A histidine on a loop of the Arthrobacter lipoprotein LpqN marked one edge of the site, surrounded by side chains of a 67-residue minibinder. Beyond it lay valine-rich strands and a helix bearing charged side chains.

The target sequence was: MAGWVTRTIRPPLEVAVRAPAGWERVDVEHTELVLALAGMPAGVFRPSFVVVSYFSEEPLPQIALRAAEEAQQEYEDPLLISSEYLEHFGRAGRRIEFTYRIGETTVFVRRWILKLESRCLDVIASSTVGQVPLVRGAFDAMFSSLAWESAAA

The starting binder was: RAELFRRIEEKKGDFESLFAYYSAFLAKHPEYEYYYDEDDDSEDGVLAFVLFRLFLKMLPIYLWRNQ

A model of the two together, with the target as the first chain:
């Protein structure tokens, strides 16, 4: 009998987020959910709220350290602002904030990483620094509403 | 590693090319879908890790340029 040596593909999470009016879902493969502010003028940075998940056996402190290192190493003109512990619906996590530059634009990132059992739920909210007052409440509300369940395969 | 970085550099400036390459890679290696292991130092594991990070980095830029 021939056997396959494969890594079992685990089903994705079912993710739910409540979005304010004006935000739309964008279908992007390899993500759990992408929401982006609709109707932005051409050339204006489009705020986005991206949810991904992945399997990881790393403890949360190591995941947070790597995330901070990535912010410092993989972006232009990075500035790490904070890395803070949080809990969301009883799950431990980290909130990491940093800025980086794309040409003349400075992007502000708020990233939440939640440690589920053998998975991480990784949420990346991006806007320009100038847009923060306009979108901060929406991003906070979206993260506060974030819920998940394992999907049937 | 030098060849791996060269293949990635060919994709950095074009999200559509990166997405196609990443999707094809995952189709051949479904064990790396939704998987992130910095300690996996096999050629495919290193590539999976790098592609995932680059995908996440470029996605907001893509959303900006293609709304």

The binder's second helix rested against that histidine, target His30, its third helix crossed the valines, and the loop between them made backbone hydrogen bonds with target Phe55. All structures and binding changes came from computation, and none was checked by experiment. Each trial made one or two swaps in the parent sequence, the best binder up to that point.

The first trial changed leucine 63 to lysine, and predicted affinity fell sharply. From the third helix, the leucine had nestled against target Val26 and Val34; with lysine, the binder could not be placed reliably. Burying a charge among valines was probably too costly.

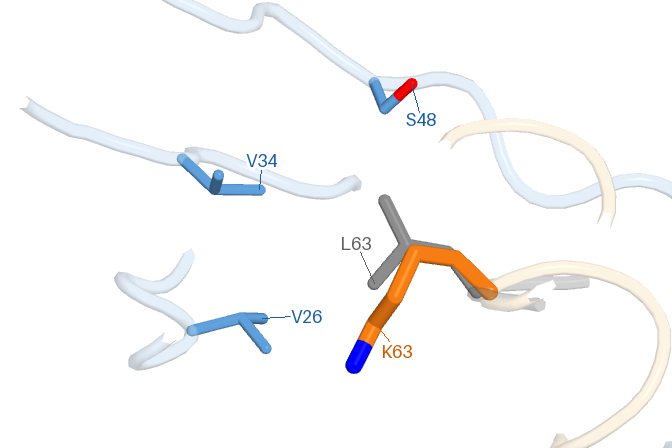
Leucine 63 (gray) to lysine (orange), with target Val26, Val34 and Ser48 in blue. Here and below, any dashes link polar atoms that lie close in one sampled model; the description keeps to bonds found in a majority of the models.

Swapping arginine 65 to glutamate left the prediction essentially unchanged, and the parent sequence stayed. Neither residue made lasting contact with the target, which may explain why reversing the charge was tolerated. Binder Arg53 gained a salt bridge to target Glu70 without evident benefit.

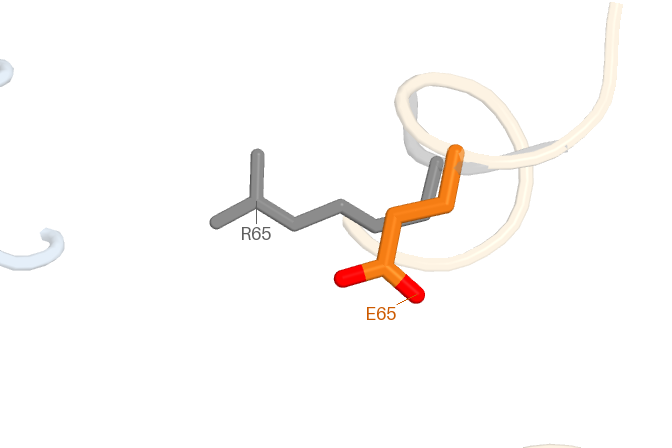
Arginine 65 to glutamate, with no target residue near enough to draw.

Leucine 59 to serine, together with glutamine 67 to glutamate, scored far below the parent sequence. Leu59 had covered target Val28 and Val50, while Gln67 had lain against target Arg46 and hydrogen-bonded to the Val44 backbone. No dependable binding arrangement emerged. Serine offers little nonpolar surface and glutamate lacks the amide's hydrogen-bond donor, so either could have been responsible.

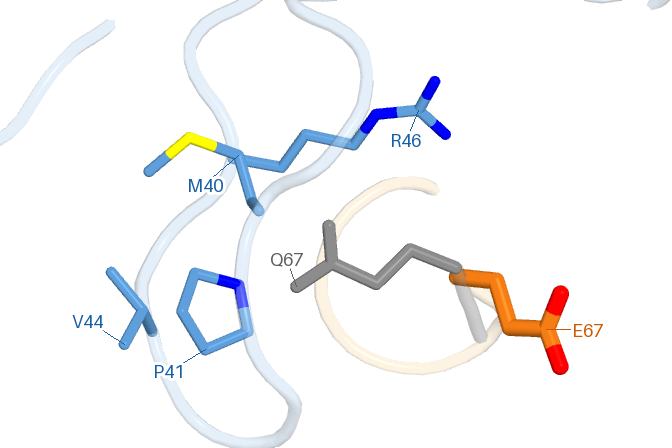
Glutamine 67 to glutamate, with target Met40, Pro41, Val44 and Arg46.

With phenylalanine 52 changed to arginine, the binder was predicted to bind about as well as before, and the swap was not kept. The ring had touched target Val52 and Tyr54. Arginine still lay along Tyr54 and added a hydrogen bond to the backbone of target Ser53, perhaps offsetting the lost valine contact.

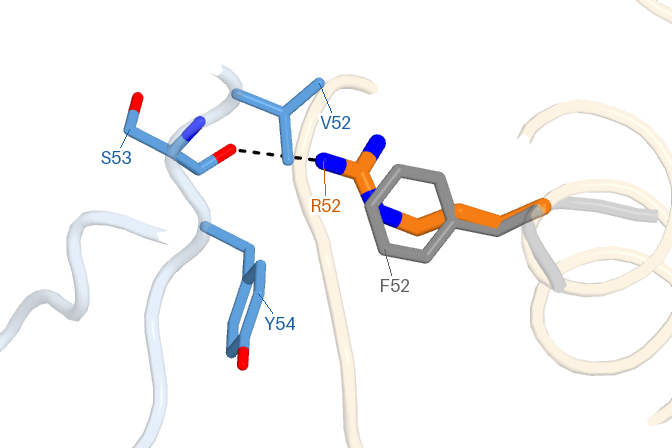
Phenylalanine 52 to arginine, with target Val52, Ser53 and Tyr54.

The calculation strongly disfavored leucine 63 to tryptophan. The indole reached target Val28 and Ser48 in addition to Val26 and Val34, but neighboring binder Trp64 lost its contact with target Gly43 and its hydrogen bond to the Val44 backbone. Extra bulk apparently came at the neighbor's expense.

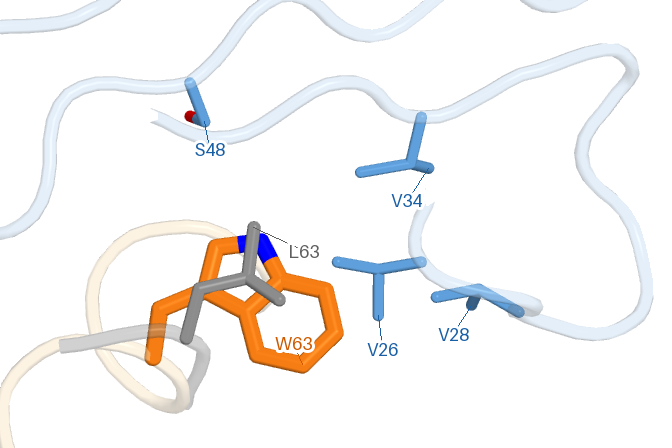
Leucine 63 to tryptophan, with target Val26, Val28, Val34 and Ser48.

Pairing arginine 53 to phenylalanine with leucine 56 to valine was expected to hurt binding. Phe53 touched target Glu74 but could not replace arginine's salt bridge to it, and residue 56 moved from target Val52 to Arg111 and Ile124. The binder shifted, breaking the backbone hydrogen bonds from its Tyr34 and Tyr36 to target Phe55. Neither swap could be singled out as the cause.

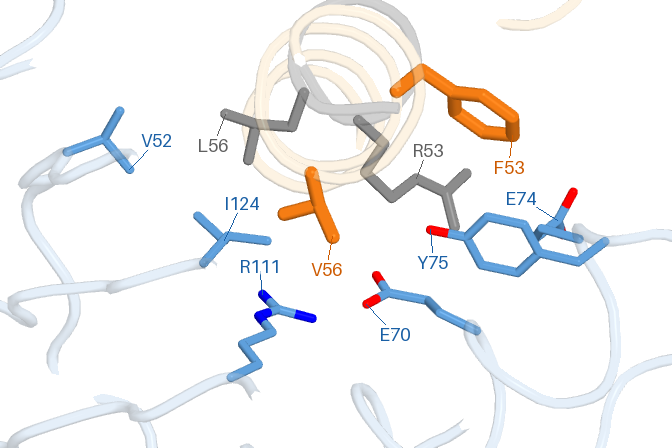
Leucine 56 to valine and arginine 53 to phenylalanine, with target Val52, Glu70, Glu74, Arg111 and Ile124.

Predicted affinity decreased for proline 30 to arginine combined with glutamine 67 to methionine. Arg30 merely grazed target Ile9, where proline had made no consistent contact. Met67 only brushed target Arg46 and lacked glutamine's hydrogen bond to the Val44 backbone, a plausible but unisolated source of the loss.

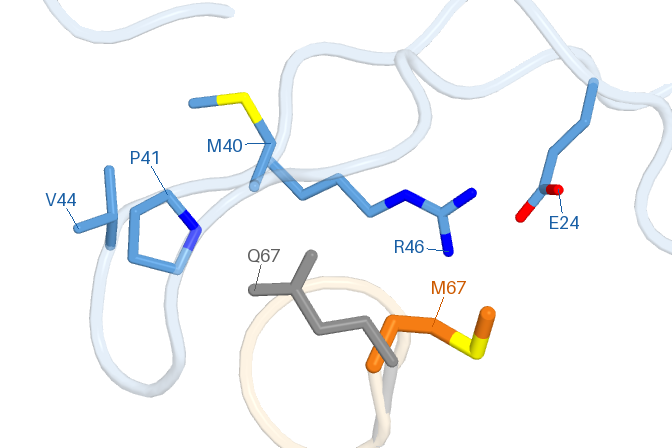
Glutamine 67 to methionine, with target Glu24, Met40, Pro41, Val44 and Arg46.

Phenylalanine 19 to leucine scored about level with the parent sequence and was set aside. The ring had pressed against target Glu29 and His30, which leucine hardly reached. Binder Ser23 gained a hydrogen bond to target Glu29, while binder Gln67 lost its bond to Val44. The ring's contacts appeared dispensable.

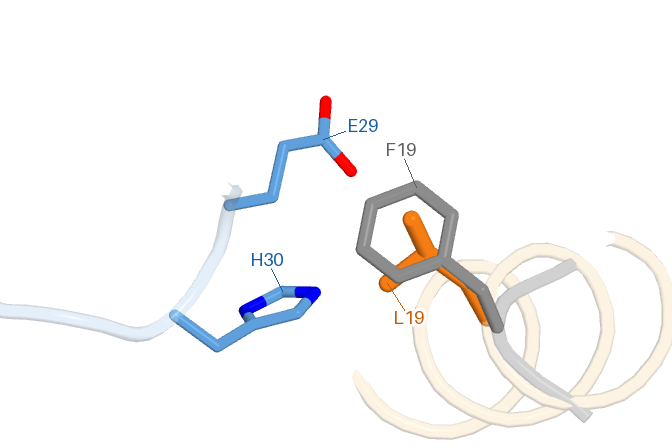
Phenylalanine 19 to leucine, with target Glu29 and His30.

The next trial changed lysine 28 to glutamate and glutamate 38 to proline; it was predicted to bind better and became the parent sequence. Residue 28 had no stable target partner in either form. Glu38 had made a salt bridge with target Arg66 but also sat near the like charge of target Glu58. Proline gave up the bridge yet stayed against Arg66. Less repulsion or a stiffer loop may have helped, although a contribution from Glu28 could not be excluded.

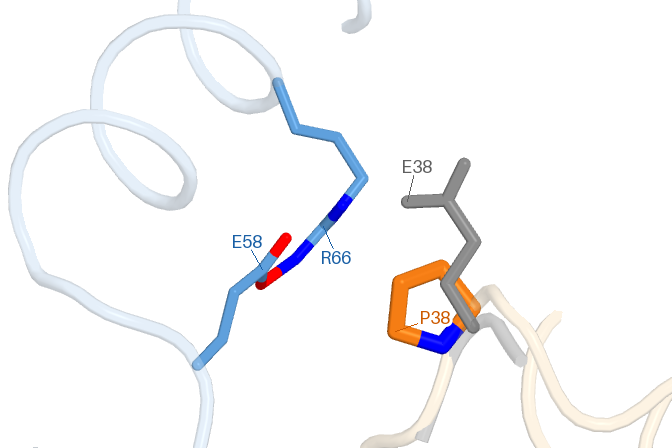
Glutamate 38 to proline, with target Glu58 and Arg66.

Tryptophan 64 to asparagine scored below this new parent sequence. Tryptophan had fitted among target Gly43, Val44, Phe45, Ile102 and Thr105, hydrogen-bonding to the backbone at Gly43 and Val44. Asparagine kept only Phe45 and bonded to the backbone of target Arg46. A small amide seemingly could not replace the broad indole surface.

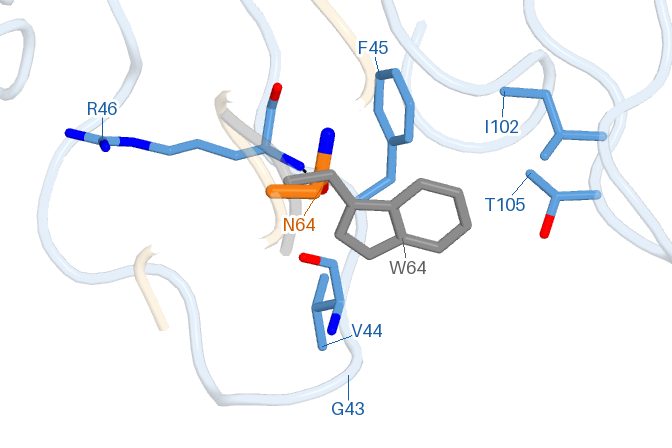
Tryptophan 64 to asparagine, with target Gly43, Val44, Phe45, Arg46, Ile102 and Thr105.

Changing leucine 26 to alanine lowered predicted affinity. Leucine had leaned on target His30, and alanine's methyl group scarcely reached it, suggesting that nonpolar cover for the histidine mattered at this position.

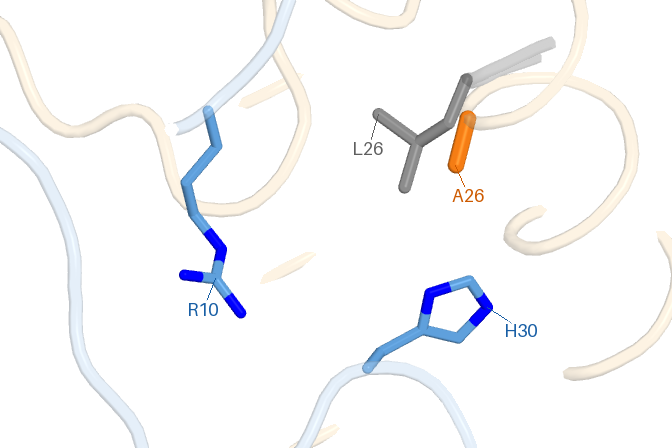
Leucine 26 to alanine, with target Arg10 and His30.

Phenylalanine 19 to glycine was favored by the calculation and was carried forward into the parent sequence. Glycine gave up the ring's contacts with target Glu29 and His30, but binder Phe5 now met target Glu74, binder Phe15 met Val28, and binder Ser23 hydrogen-bonded to Glu29. Removing the side chain may have let the first two helices settle more closely. The serine bond alone was an unlikely explanation, since it had also appeared with Leu19.

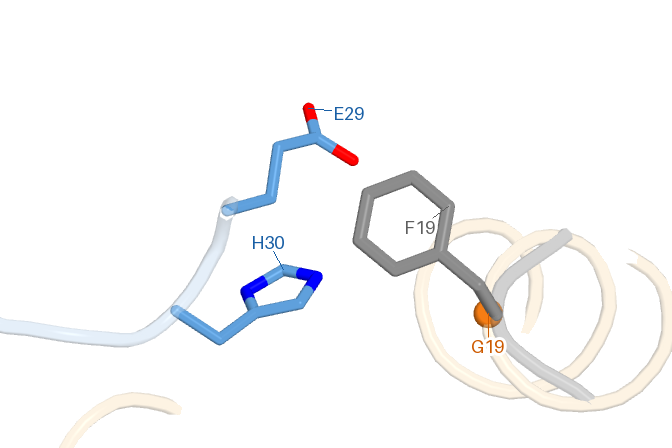
Phenylalanine 19 to glycine, with target Glu29 and His30.

A binder carrying tyrosine 36 to alanine and glutamine 67 to leucine was predicted to bind far worse. Ala36 still touched target Tyr54 but lost the hydrogen bond to Glu70 and the backbone pairing with Phe55. Leu67 lost the bond to target Val44 and the close fit against Met40 and Arg46. Two separate attachments suffered together, so their shares remained unknown.

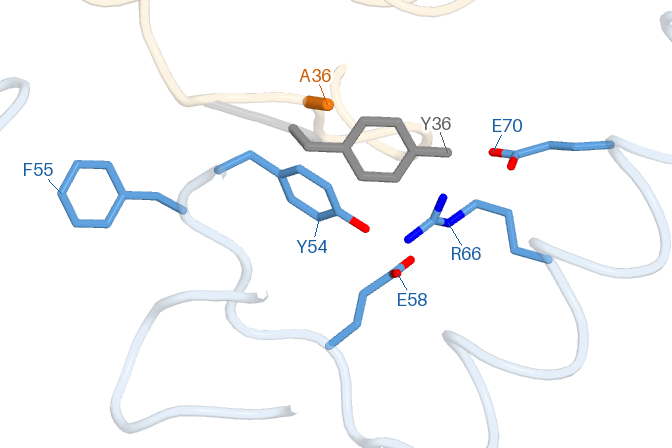
Tyrosine 36 to alanine, with target Tyr54, Phe55, Glu58, Arg66 and Glu70.

The swap of phenylalanine 15 to lysine was expected to hurt. Lysine found no regular partner where the ring had rested on target Val28, and binder Phe55 also came away from that valine. The two rings had probably formed a small hydrophobic cluster that a charged residue could not sustain.

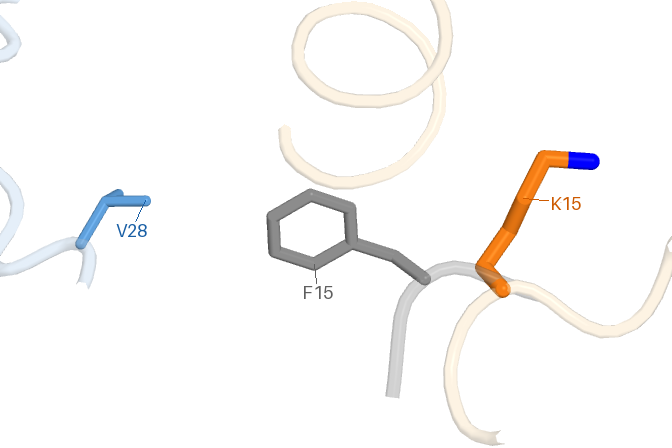
Phenylalanine 15 to lysine, with target Val28.

Phenylalanine 5 to asparagine, made alongside glutamate 33 to alanine, brought a large decrease in predicted affinity. Asn5 lost the ring's contact with target Glu74. Glu33 had only skimmed target Arg10 and His30, and alanine skimmed Arg10 alone. Binder Leu26 also left His30, and binder Asp39 approached the like charge of target Glu58, suggesting a disturbance beyond either swapped position.

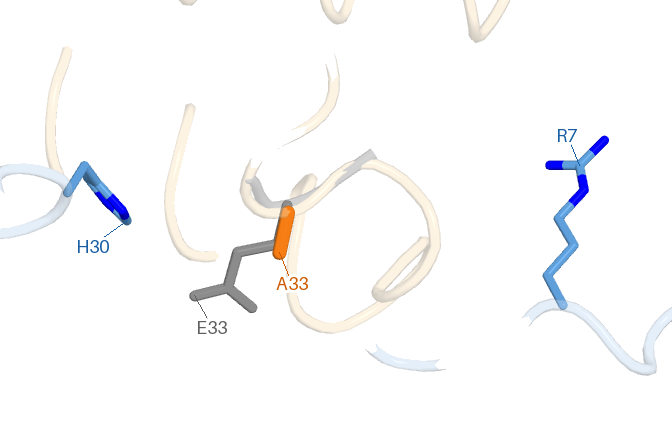
Glutamate 33 to alanine, with target Arg7 and His30.

On its own, phenylalanine 5 to arginine scored below the parent sequence. Arginine preserved the contact with target Glu74 and added a hydrogen bond to its backbone, so the local contacts did not explain the result. Farther away, binder Tyr34 parted from target Arg10.

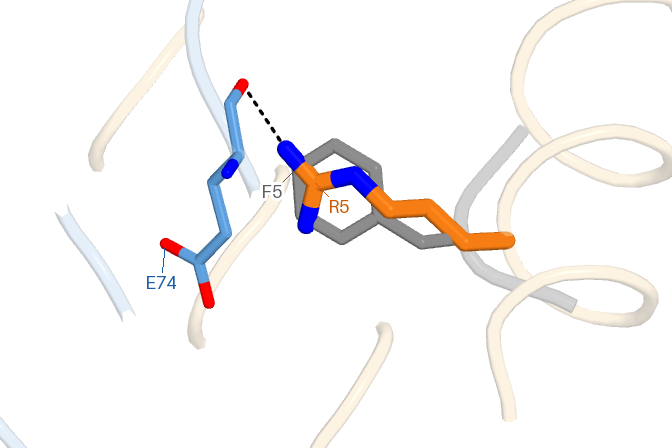
Phenylalanine 5 to arginine, with target Glu74.

Serine 23 to asparagine was heavily disfavored by the calculation. Both residues hydrogen-bonded to target Glu29 and His30, yet with asparagine the binder's Phe5, Phe15 and Leu26 lost their respective contacts with target Glu74, Val28 and His30. The longer side chain may have made the same bonds while propping the surfaces apart.

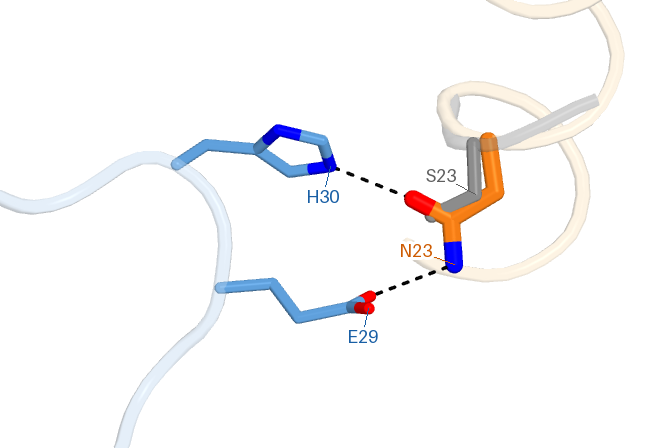
Serine 23 to asparagine, with target Glu29 and His30.

Alanine 27 to phenylalanine with arginine 53 to methionine was predicted to bind much worse. Phe27 reached target Arg7, which alanine had not. Met53 stayed against target Glu70 and removed a like charge near Arg111, but forfeited the salt bridges to Glu70 and Glu74. Their loss was a plausible cause, though the new ring could also have contributed.

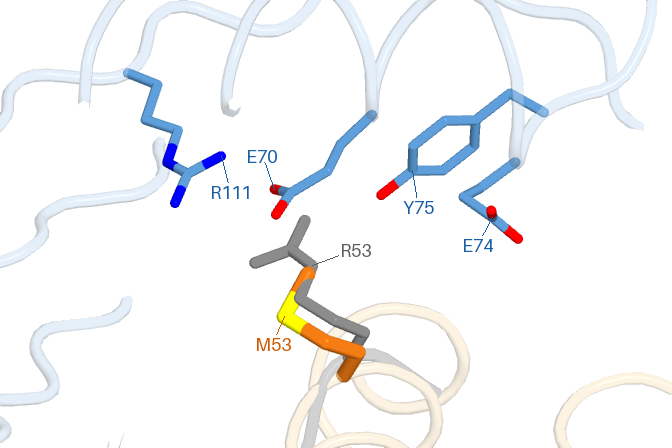
Arginine 53 to methionine, with target Glu70, Glu74, Tyr75 and Arg111.

Lysine 11 to histidine plus tyrosine 36 to serine scored far below the parent sequence. Residue 11 had no persistent target contact before or after. Like alanine, Ser36 remained on target Tyr54 but lost the hydrogen bonds to Phe55 and Glu70. The repeated pattern suggested that the tyrosine helped hold the loop in register, although it was never swapped alone.

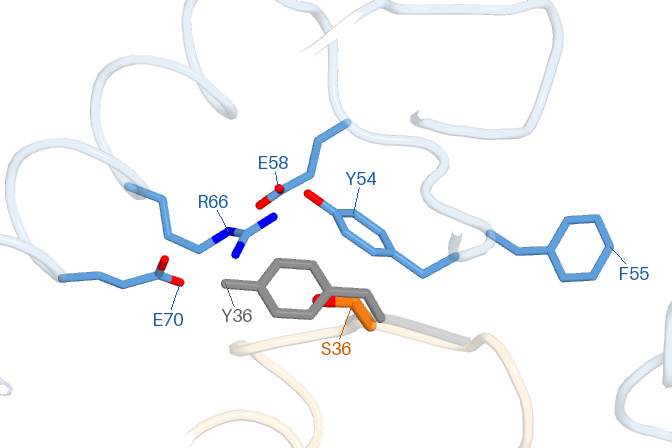
Tyrosine 36 to serine, with target Tyr54, Phe55, Glu58, Arg66 and Glu70.

The best design combined phenylalanine 19 to glycine, lysine 28 to glutamate and glutamate 38 to proline. It was predicted to bind far better than the starting binder, with a confidently modelled interface.

Its sequence was: RAELFRRIEEKKGDFESLGAYYSAFLAEHPEYEYYYDPDDDSEDGVLAFVLFRLFLKMLPIYLWRNQ

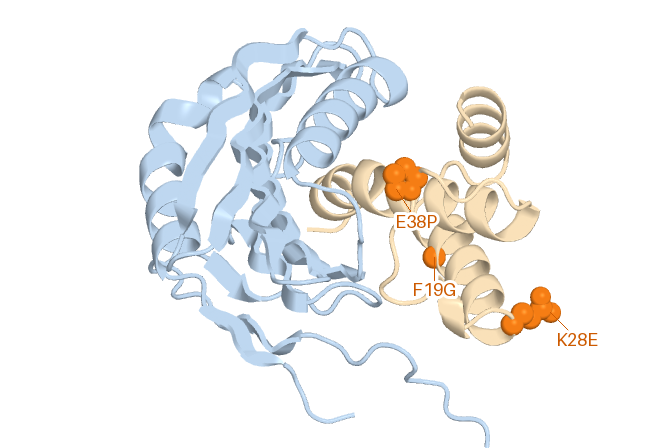
The final complex, with the target pale blue, the binder pale orange and side chains that differ from the start as orange spheres.

Taken together, the predictions favored a binder whose third helix laid leucines across the target's valines, notably at 63 and probably at 56 and 59, with a tryptophan at 64 against target Gly43 to Phe45. Binder position 52 accepted either phenylalanine or arginine. Around target Val28 to His30, the preferred binder residues were phenylalanine at 15, glycine at 19, a compact hydrogen-bonding serine at 23 and leucine at 26, while phenylalanine at 5 suited target Glu74.

On the less certain evidence of paired swaps, the predictions also favored binder Tyr36 for bonding to target Phe55 and Glu70, Arg53 opposite target Glu70 and Glu74, Gln67 at the backbone of target Val44, and proline in place of an acid at 38, near target Glu58. They argued against charged side chains on the valines at binder positions 15 and 63, added bulk at 23 or 63, and smaller side chains at 26 or 64. A new hydrogen bond or a larger contact was no assurance of better predicted binding when other parts of the interface came loose.